# A nanobody against a helical surface of IQGAP1

A methionine sits in the middle of this site, its flexible, nonpolar side chain projecting from a helix of the scaffold protein IQGAP1 (Ras GTPase-activating-like protein). The target is a segment of that protein, and the binder is a nanobody. All structures and effects on binding here are computed, so they are plausible estimates and not measurements.

Target sequence: MCCLFELLGLAAVTRINAAIRMGNSEKTMAEMMNPEAQLPEVYAFAADLYQKELATLQQQSHDGNLTHLELSVAVEMFSSVALINRALDSGDVSTVWKQ

Starting nanobody: QVQLQESGGGLVQAGGSLRLSCVASGRTSSISVMVWFRQAPGKERKFVAAIGRMLTWYAESVKGRFTISRDNAKNTVHLQMNSLKPEDTAVYYCHSLDSSSKEQYWGKGTQVTVSS

Co-folded model of the target and the binder:
């Protein structure tokens, strides 16, 4: 018997995959921000980036669905790049360098 | 606690190839994602390619021409750049992310110049 927590997690991943397939960046964003999805931090300013790149990954998947692990890894990567690009565009990078 | 060093840049004619390397040293055991960025003269730093444990990701402008690869035993990431164009001229920077601590590290960059 699946526990309620596992069922909620499966439902969240299913809704994200459906939103990606529909091509609606706002709906994809909303589903990814749902706490039940348990994804790395998601940034609203990058909604179009997530939709475009997740759709590409979804089309390349074996069954047309991304797993929670695949979503988590992709979101972490896309969010990191999006934050860096935004910081570079704003010129607010004076304290970020580490050696 | 991590230091990154890029190498392999240089001058090449359009259509040519270069192979960049980024070596990580220090406390590298928790590094999960390595990223290449580039900054053209007078332009903003832009994403080029990334490699994690299960994924590679490329900017559209380099897809099919650049290949990112990783040698975990040597903590090294490579960027094979083929069919180079003058618009690929930039300083190329290596970046790492520790997914657990969120610590970010940058290299000092290596210059790539593609002449027409």
């Amino acid at each position: 018997m699946c526990c309620l927590f596992e069922l909620l997690g499966l439902a969240a991943v299913t809704r994200i995959n459906a939103a990606i397939r529909m091509g609606n960046s706002e709906k994809t964003m909303a589903e990814m921000m749902n706490p039940e999805a348990q994804l790395p931090e998601v940034y609203a300013f990058a909604a179009d980036l997530y939709q475009k790149e997740l759709a590409t990954l979804q089309q390349q998947s074996h069954d047309g669905n991304l797993t929670h692990l695949e979503l988590s890894v992709a979101v972490e990567m896309f969010s990191s790049v999006a934050l860096i690009n935004r910081a570079l565009d704003s010129g607010d990078v004076s304290t970020v360098w580490k050696q | 606690q991590v230091q990154l060093q890029e190498s392999g840049g240089g001058l090449v004619q359009a259509g040519g190839s270069l192979r960049l390397s980024c070596v990580a040293s220090g406390r590298t055991s928790s590094i999960s994602v390595m990223v290449w960025f580039r900054q053209a003269p007078g332009k903003e730093r832009k994403f080029v390619a990334a490699i994690g444990r299960m994924l590679t990701w490329y900017a559209e402008s380099v897809k099919g021409r650049f290949t990112i690869s990783r040698d975990n035993a040597k903590n090294t990431v490579h960027l094979q750049m083929n069919s180079l164009k003058p618009e690929d001229t930039a300083v190329y920077y290596c970046h790492s992310l520790d997914s657990s601590s969120k610590e970010q590290y940058w290299g000092k960059g290596t210059q790539v110049t593609v002449s027409s």

Numbering runs sequentially along each chain and follows no antibody scheme. The methionine is target Met77, initially contacted by binder Val33 in the CDR1 loop and by Ala50 and Trp57 in CDR2. Nearby, the nanobody's framework covers target Val81, Ile84, Leu88 and Trp97. Each design is built from and compared with the best so far, called the reference, which begins as the starting nanobody.

## CDR2 and CDR3 along the central helix

W57P replaces a CDR2 tryptophan that lies against target Leu49, Glu53, Met77, Phe78 and Val81 and hydrogen-bonds to Glu53. The mutation is predicted to destabilize the complex and is not kept. No reliable binding geometry emerges. Proline probably cannot cover the same surface, and it lacks the indole NH that donates the hydrogen bond.

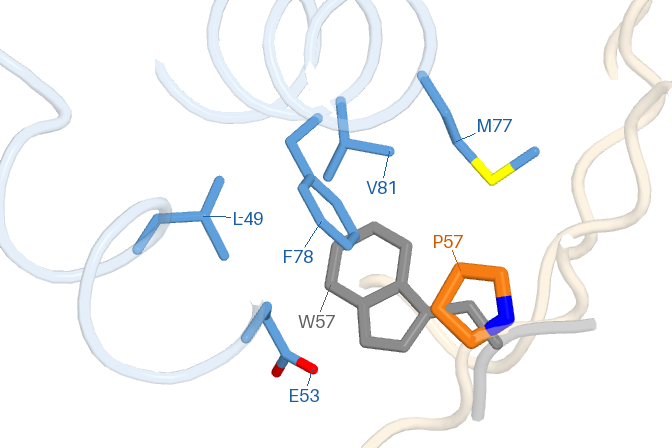
W57P beside target Leu49, Glu53, Met77, Phe78 and Val81, with the old side chain in gray, the new one in orange and target residues in blue. These views use one predicted model apiece and draw its polar contacts as dashes; some don't hold up in repeat predictions, and the text doesn't count them.

L97E+E103W alters CDR3, where binder Leu97 grazes target Ser80 and binder Glu103 has no consistent partner. This design is predicted to bind more weakly, so the reference stands. Its placement on the target is uncertain. An acid near target Glu76 could be unfavorable, as could the added bulk of tryptophan, but the two effects cannot be separated.

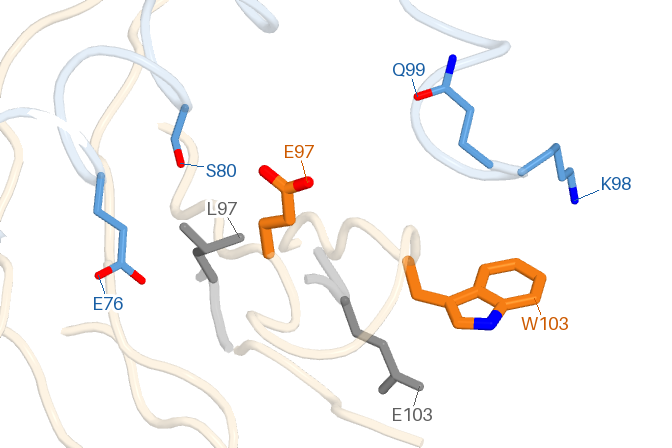
L97E+E103W with target Glu76, Ser80, Lys98 and Gln99.

In M54R+W57Y, CDR2 gives up Met54, which rests on target Leu69, and Trp57, which spans target Leu49, Glu53 and the Met77 helix. The modelled interaction gets weaker, and neither mutation is retained. The new contacts cannot be read reliably. Arginine puts charge into a nonpolar contact and tyrosine offers a smaller ring, so either may contribute.

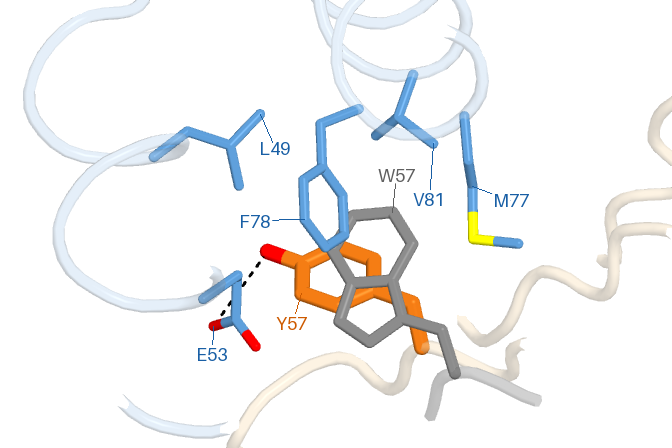
W57Y with target Leu49, Glu53, Met77, Phe78 and Val81.

K102Y changes a CDR3 lysine that makes no lasting contact with the target. It is predicted to be harmful and is dropped. The nanobody has no well-defined position afterward, and the lysine's contacts do not explain the loss.

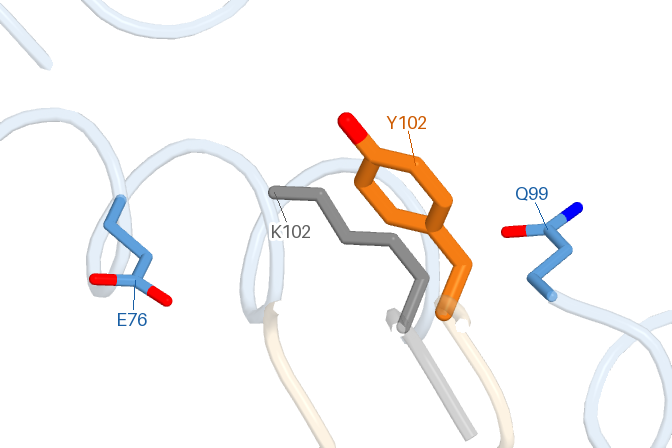
K102Y with target Glu76 and Gln99.

A50Q+L97P replaces binder Ala50, which sits against target Met77, and binder Leu97, which brushes target Ser80. Together they are predicted to destabilize the complex, leaving the reference unchanged. With no dependable structure, the cause is conjecture: glutamine may crowd the methionine, or proline may distort CDR3.

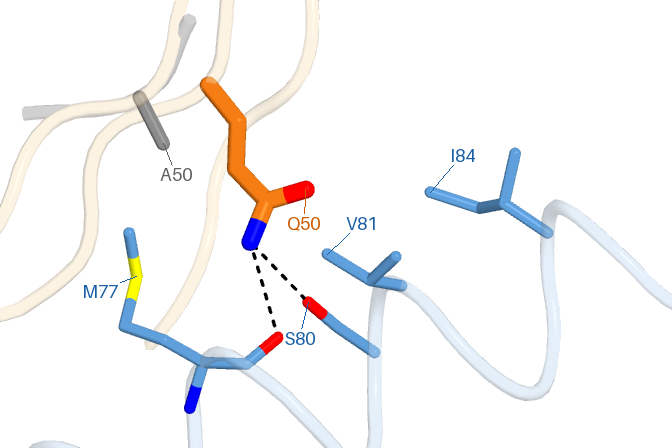
A50Q with target Met77, Ser80, Val81 and Ile84.

## Around target Met77

V33L+I51R changes two more neighbors of target Met77: binder Val33 presses against it, while Ile51 in CDR2 only just reaches it. The design is predicted to bind more weakly and is set aside. How it would dock is unclear. The longer leucine may fit poorly, or arginine may disturb a position that usually faces the nanobody's core.

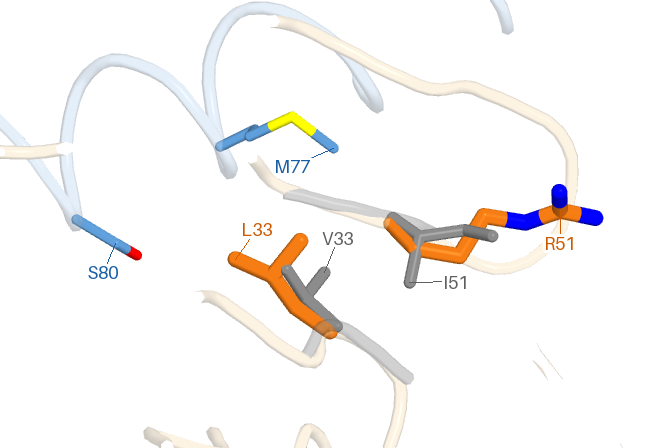
V33L+I51R, superimposed on the reference pose, with target Met77 and Ser80.

M54K+W57Y puts lysine in place of the binder methionine on target Leu69, and tyrosine in place of the tryptophan bonded to target Glu53. The pair is predicted to be harmful and is discarded. No trustworthy arrangement results. Both designs that combine a positive charge at 54 with Tyr57 lose ground, but neither shows which mutation is responsible.

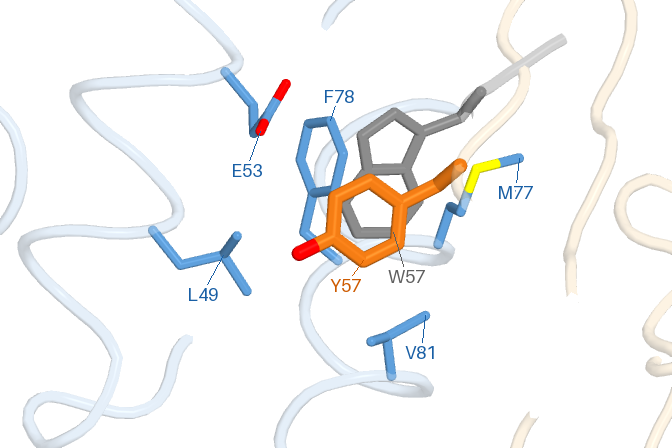
W57Y among target Leu49, Glu53, Met77, Phe78 and Val81.

## The loops on either side of Met77

S99R+Q104H alters CDR3, where Ser99 lightly touches target Glu76 and Gln104 lightly touches target Ile84. The modelled interaction gets stronger, and this design becomes the reference. Binder His104 now lies against target Ile84 and Thr95, while Arg99 skims target Tyr43, Glu76 and Ser80. The histidine ring may improve packing and the arginine may complement the charge of Glu76, although no salt bridge appears. The credit belongs to the pair.

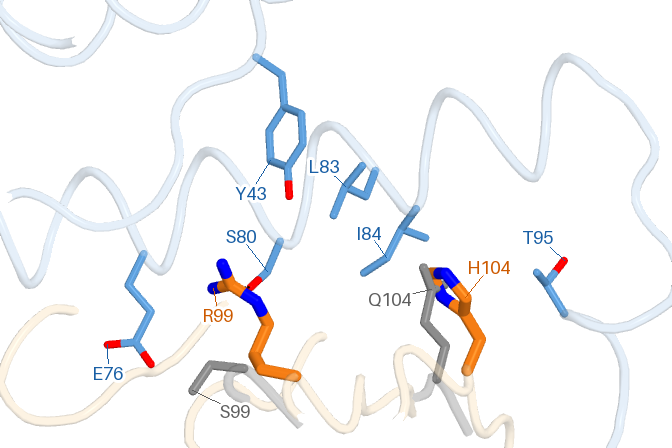
S99R+Q104H, with the previous binder overlaid on the new pose, beside target Tyr43, Glu76, Ser80, Leu83, Ile84 and Thr95.

G52K+L55E introduces charges into CDR2. In the reference, Gly52 makes slight contact with target Met77, and Leu55 nestles against target Leu57, Val73, Ala74 and Met77. The design is predicted to bind much more weakly and is rejected. It settles into no clear pose. Burying glutamate on a nonpolar patch is probably costly, and lysine may not fit where glycine does.

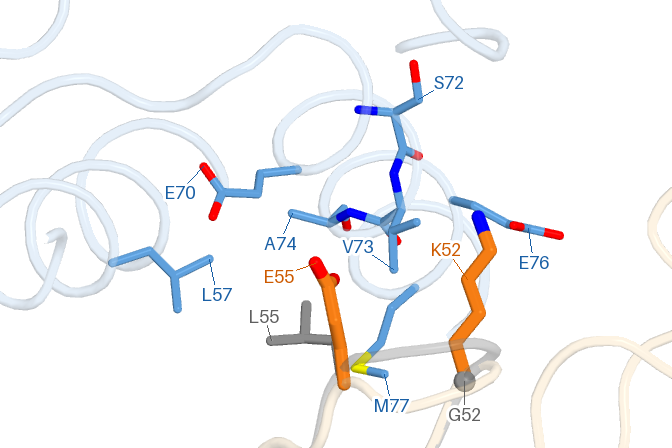
G52K+L55E, superimposed on the reference pose, with target Leu57, Glu70, Ser72, Val73, Ala74, Glu76 and Met77.

Y105F removes the hydroxyl from a CDR3 tyrosine that leans on target Lys98. The mutation is predicted to be harmless, with no clear gain, so the reference keeps tyrosine. Phe105 lies against target Gln99 instead, and binder Lys102 gains a salt bridge to target Glu41. The hydroxyl appears dispensable, and a new contact need not improve a design.

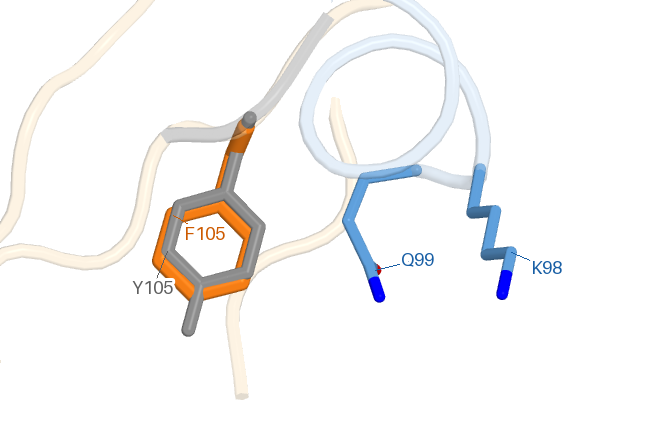
Y105F with target Lys98 and Gln99.

## The CDR2 face

W57Y, now on its own, exchanges the binder tryptophan that contacts target Leu49, Glu53, Met77, Phe78 and Val81. It is predicted to destabilize the complex, and Trp57 stays. The tyrosine cannot be placed with any certainty. An aromatic ring alone seems insufficient, probably because the site suits the breadth of indole and the position of its NH. This mutation could also account for the earlier losses alongside M54R and M54K.

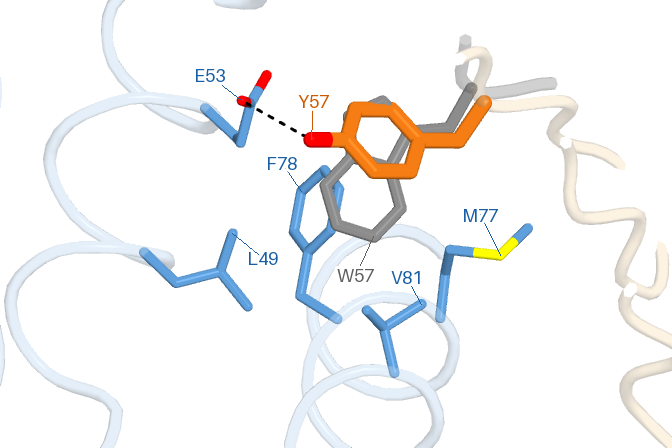
W57Y next to target Leu49, Glu53, Met77, Phe78 and Val81.

T56S trims a methyl group from a CDR2 residue at the edge of target Met77. The modelled interaction is essentially unchanged, and the mutation is not carried forward. Serine keeps the same glancing contact, while binder Met54 picks up target Val73. The methyl group probably contributes little.

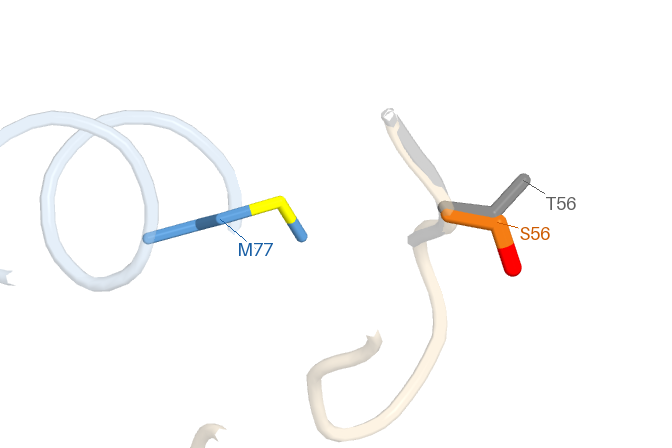
T56S with target Met77.

V33S+L55Y replaces binder Val33, which now contacts target Glu76 and Met77, and binder Leu55, which covers target Leu57, Val73, Ala74 and Met77. The combination is predicted to be very harmful, and the reference holds. No convincing docking remains. Serine may give up nonpolar packing and tyrosine may be too large for the leucine's place, but their shares are unknown.

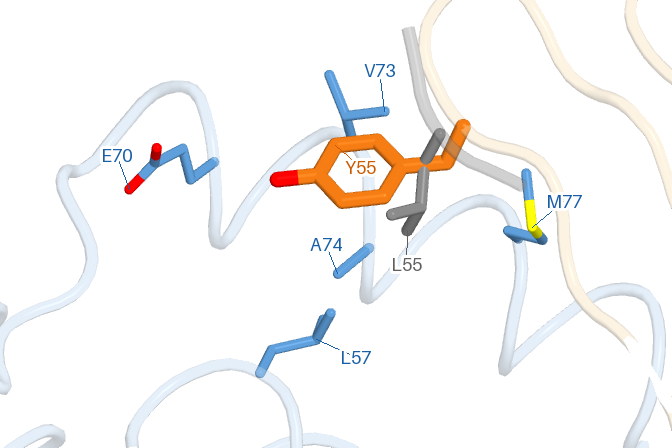
L55Y with target Leu57, Glu70, Val73, Ala74 and Met77.

I51V shortens a CDR2 side chain that has only marginal contact with target Met77. Predicted binding stays about the same, so Ile51 remains. Valine touches the methionine just as lightly, and binder Trp106 gains a backbone hydrogen bond with target Gln99. A similar branched, nonpolar residue presumably fills the same structural role.

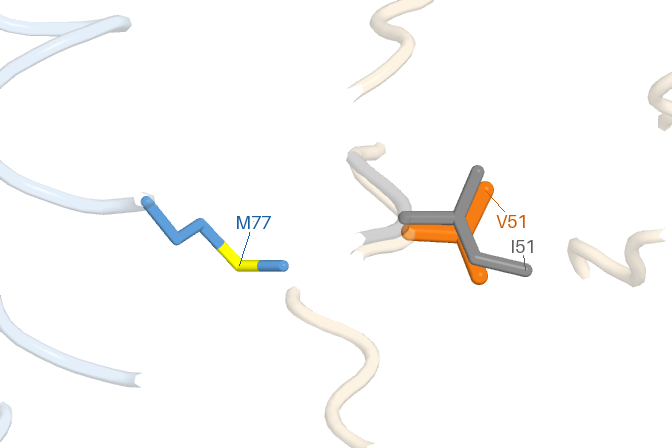
I51V with target Met77.

## Along the helix from Ser80 to Glu70

L97R puts arginine in place of the CDR3 leucine, which in this reference rests on target Ser80. The design is predicted to bind more tightly and becomes the reference. Arg97 makes only faint contact with target Tyr43 and Leu83, and binder His104 loses its packing against target Ile84, so the contacts do not readily explain the gain. Attraction to acidic target residues such as Glu76 is one possibility. It would fit the earlier results with glutamate and proline here, though neither is tested alone.

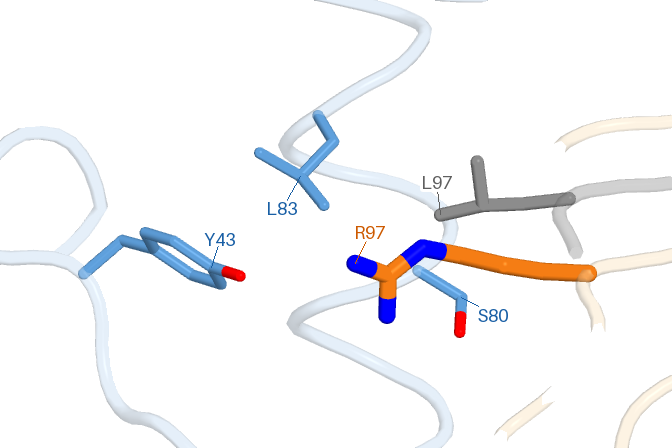
L97R with target Tyr43, Ser80 and Leu83.

R53G removes a CDR2 side chain that brushes target Leu69, Val73 and Glu76. This mutation is predicted to stabilize the complex greatly, and it joins the reference. Gly53 itself only grazes Val73, but contacts shift elsewhere. Binder Phe37 now meets target Val81, binder Leu55 reaches target Glu70, and binder Arg97 hydrogen-bonds to target Tyr43. Binder Ser32 loses its hydrogen bond to target Glu76. Less bulk, or a more flexible backbone, may let the whole nanobody seat itself better.

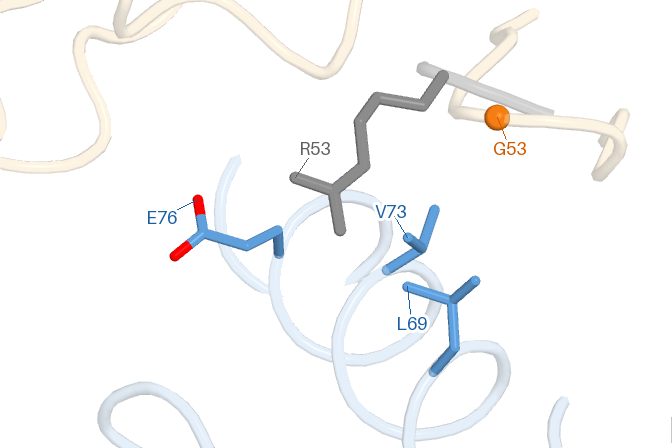
R53G with target Leu69, Val73 and Glu76.

A50H+L55F places rings at binder Ala50, which contacts target Met77, and binder Leu55, which now lies on target Glu70, Val73, Ala74 and Met77. The modelled interaction gets much weaker, and both mutations are dropped. The bound arrangement is unresolved. Either ring could crowd the helix, including the phenylalanine, even though it keeps the position hydrophobic.

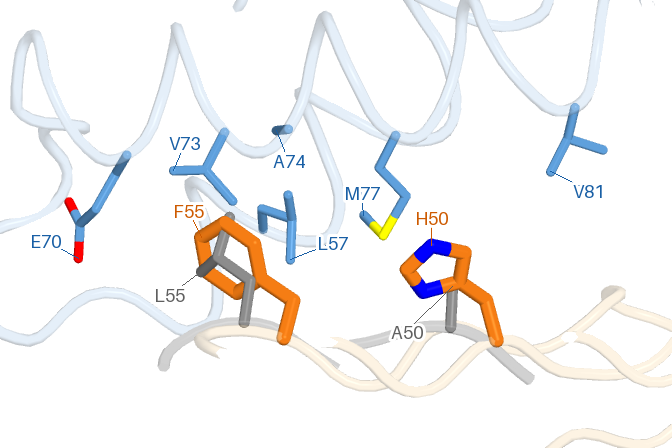
A50H+L55F with target Leu57, Glu70, Val73, Ala74, Met77 and Val81.

L55N swaps that same binder leucine, on target Glu70, Val73, Ala74 and Met77, for a polar residue of similar size. The design is predicted to bind far more weakly, so Leu55 stays. Asparagine keeps the same neighbors but hardly touches them, suggesting that the patch needs close nonpolar packing. Together with the paired designs carrying glutamate, tyrosine or phenylalanine here, this hints that both polarity and shape matter.

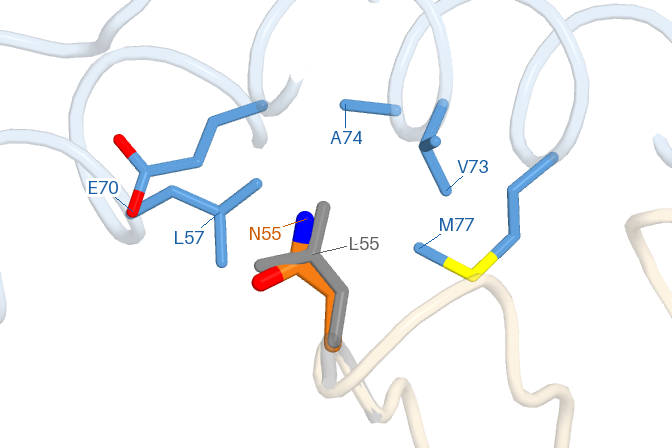
L55N with target Leu57, Glu70, Val73, Ala74 and Met77.

## The whole interface

The best design carries R53G+L97R+S99R+Q104H. It has a well-defined modelled interface and is predicted to bind much more tightly than the starting nanobody.

Final sequence: QVQLQESGGGLVQAGGSLRLSCVASGRTSSISVMVWFRQAPGKERKFVAAIGGMLTWYAESVKGRFTISRDNAKNTVHLQMNSLKPEDTAVYYCHSRDRSSKEHYWGKGTQVTVSS

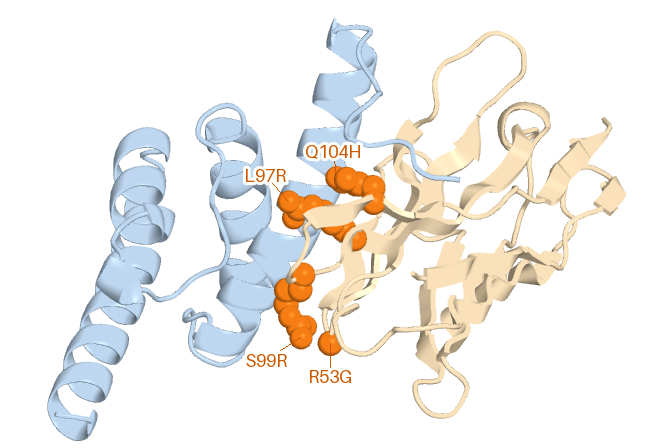
The final complex, with the target in pale blue, the binder in pale orange and the side chains that differ from the start as orange spheres.

The predictions favor a binder that encloses target Met77 in closely fitting nonpolar side chains. In CDR2, that means tryptophan at 57, reaching target Leu49, Phe78 and Val81 while hydrogen-bonding to Glu53, and leucine at 55 over target Val73 and Ala74. Binder Val33 and Ala50 complete the enclosure, though their importance is tested only in pairs. Farther along, framework Phe37, Phe47 and Trp106 cover target Val81, Ile84 and Trp97.

Around this core, the predictions favor glycine at binder position 53 and arginine at 97, which hydrogen-bonds to target Tyr43. They also favor binder Arg99 and His104 together, the former ending up against target Glu76 and the latter against target Leu83 and Val96. Binder Lys102, which forms a salt bridge to target Glu41 in the final model, is preferred over tyrosine.

On the binder, the predictions argue against shrinking Trp57 or making Leu55 polar. Less certainly, because the evidence comes from paired mutations, they also disfavor aromatic rings at 55 and added bulk or charge at positions 50 to 52, beside the target's methionine.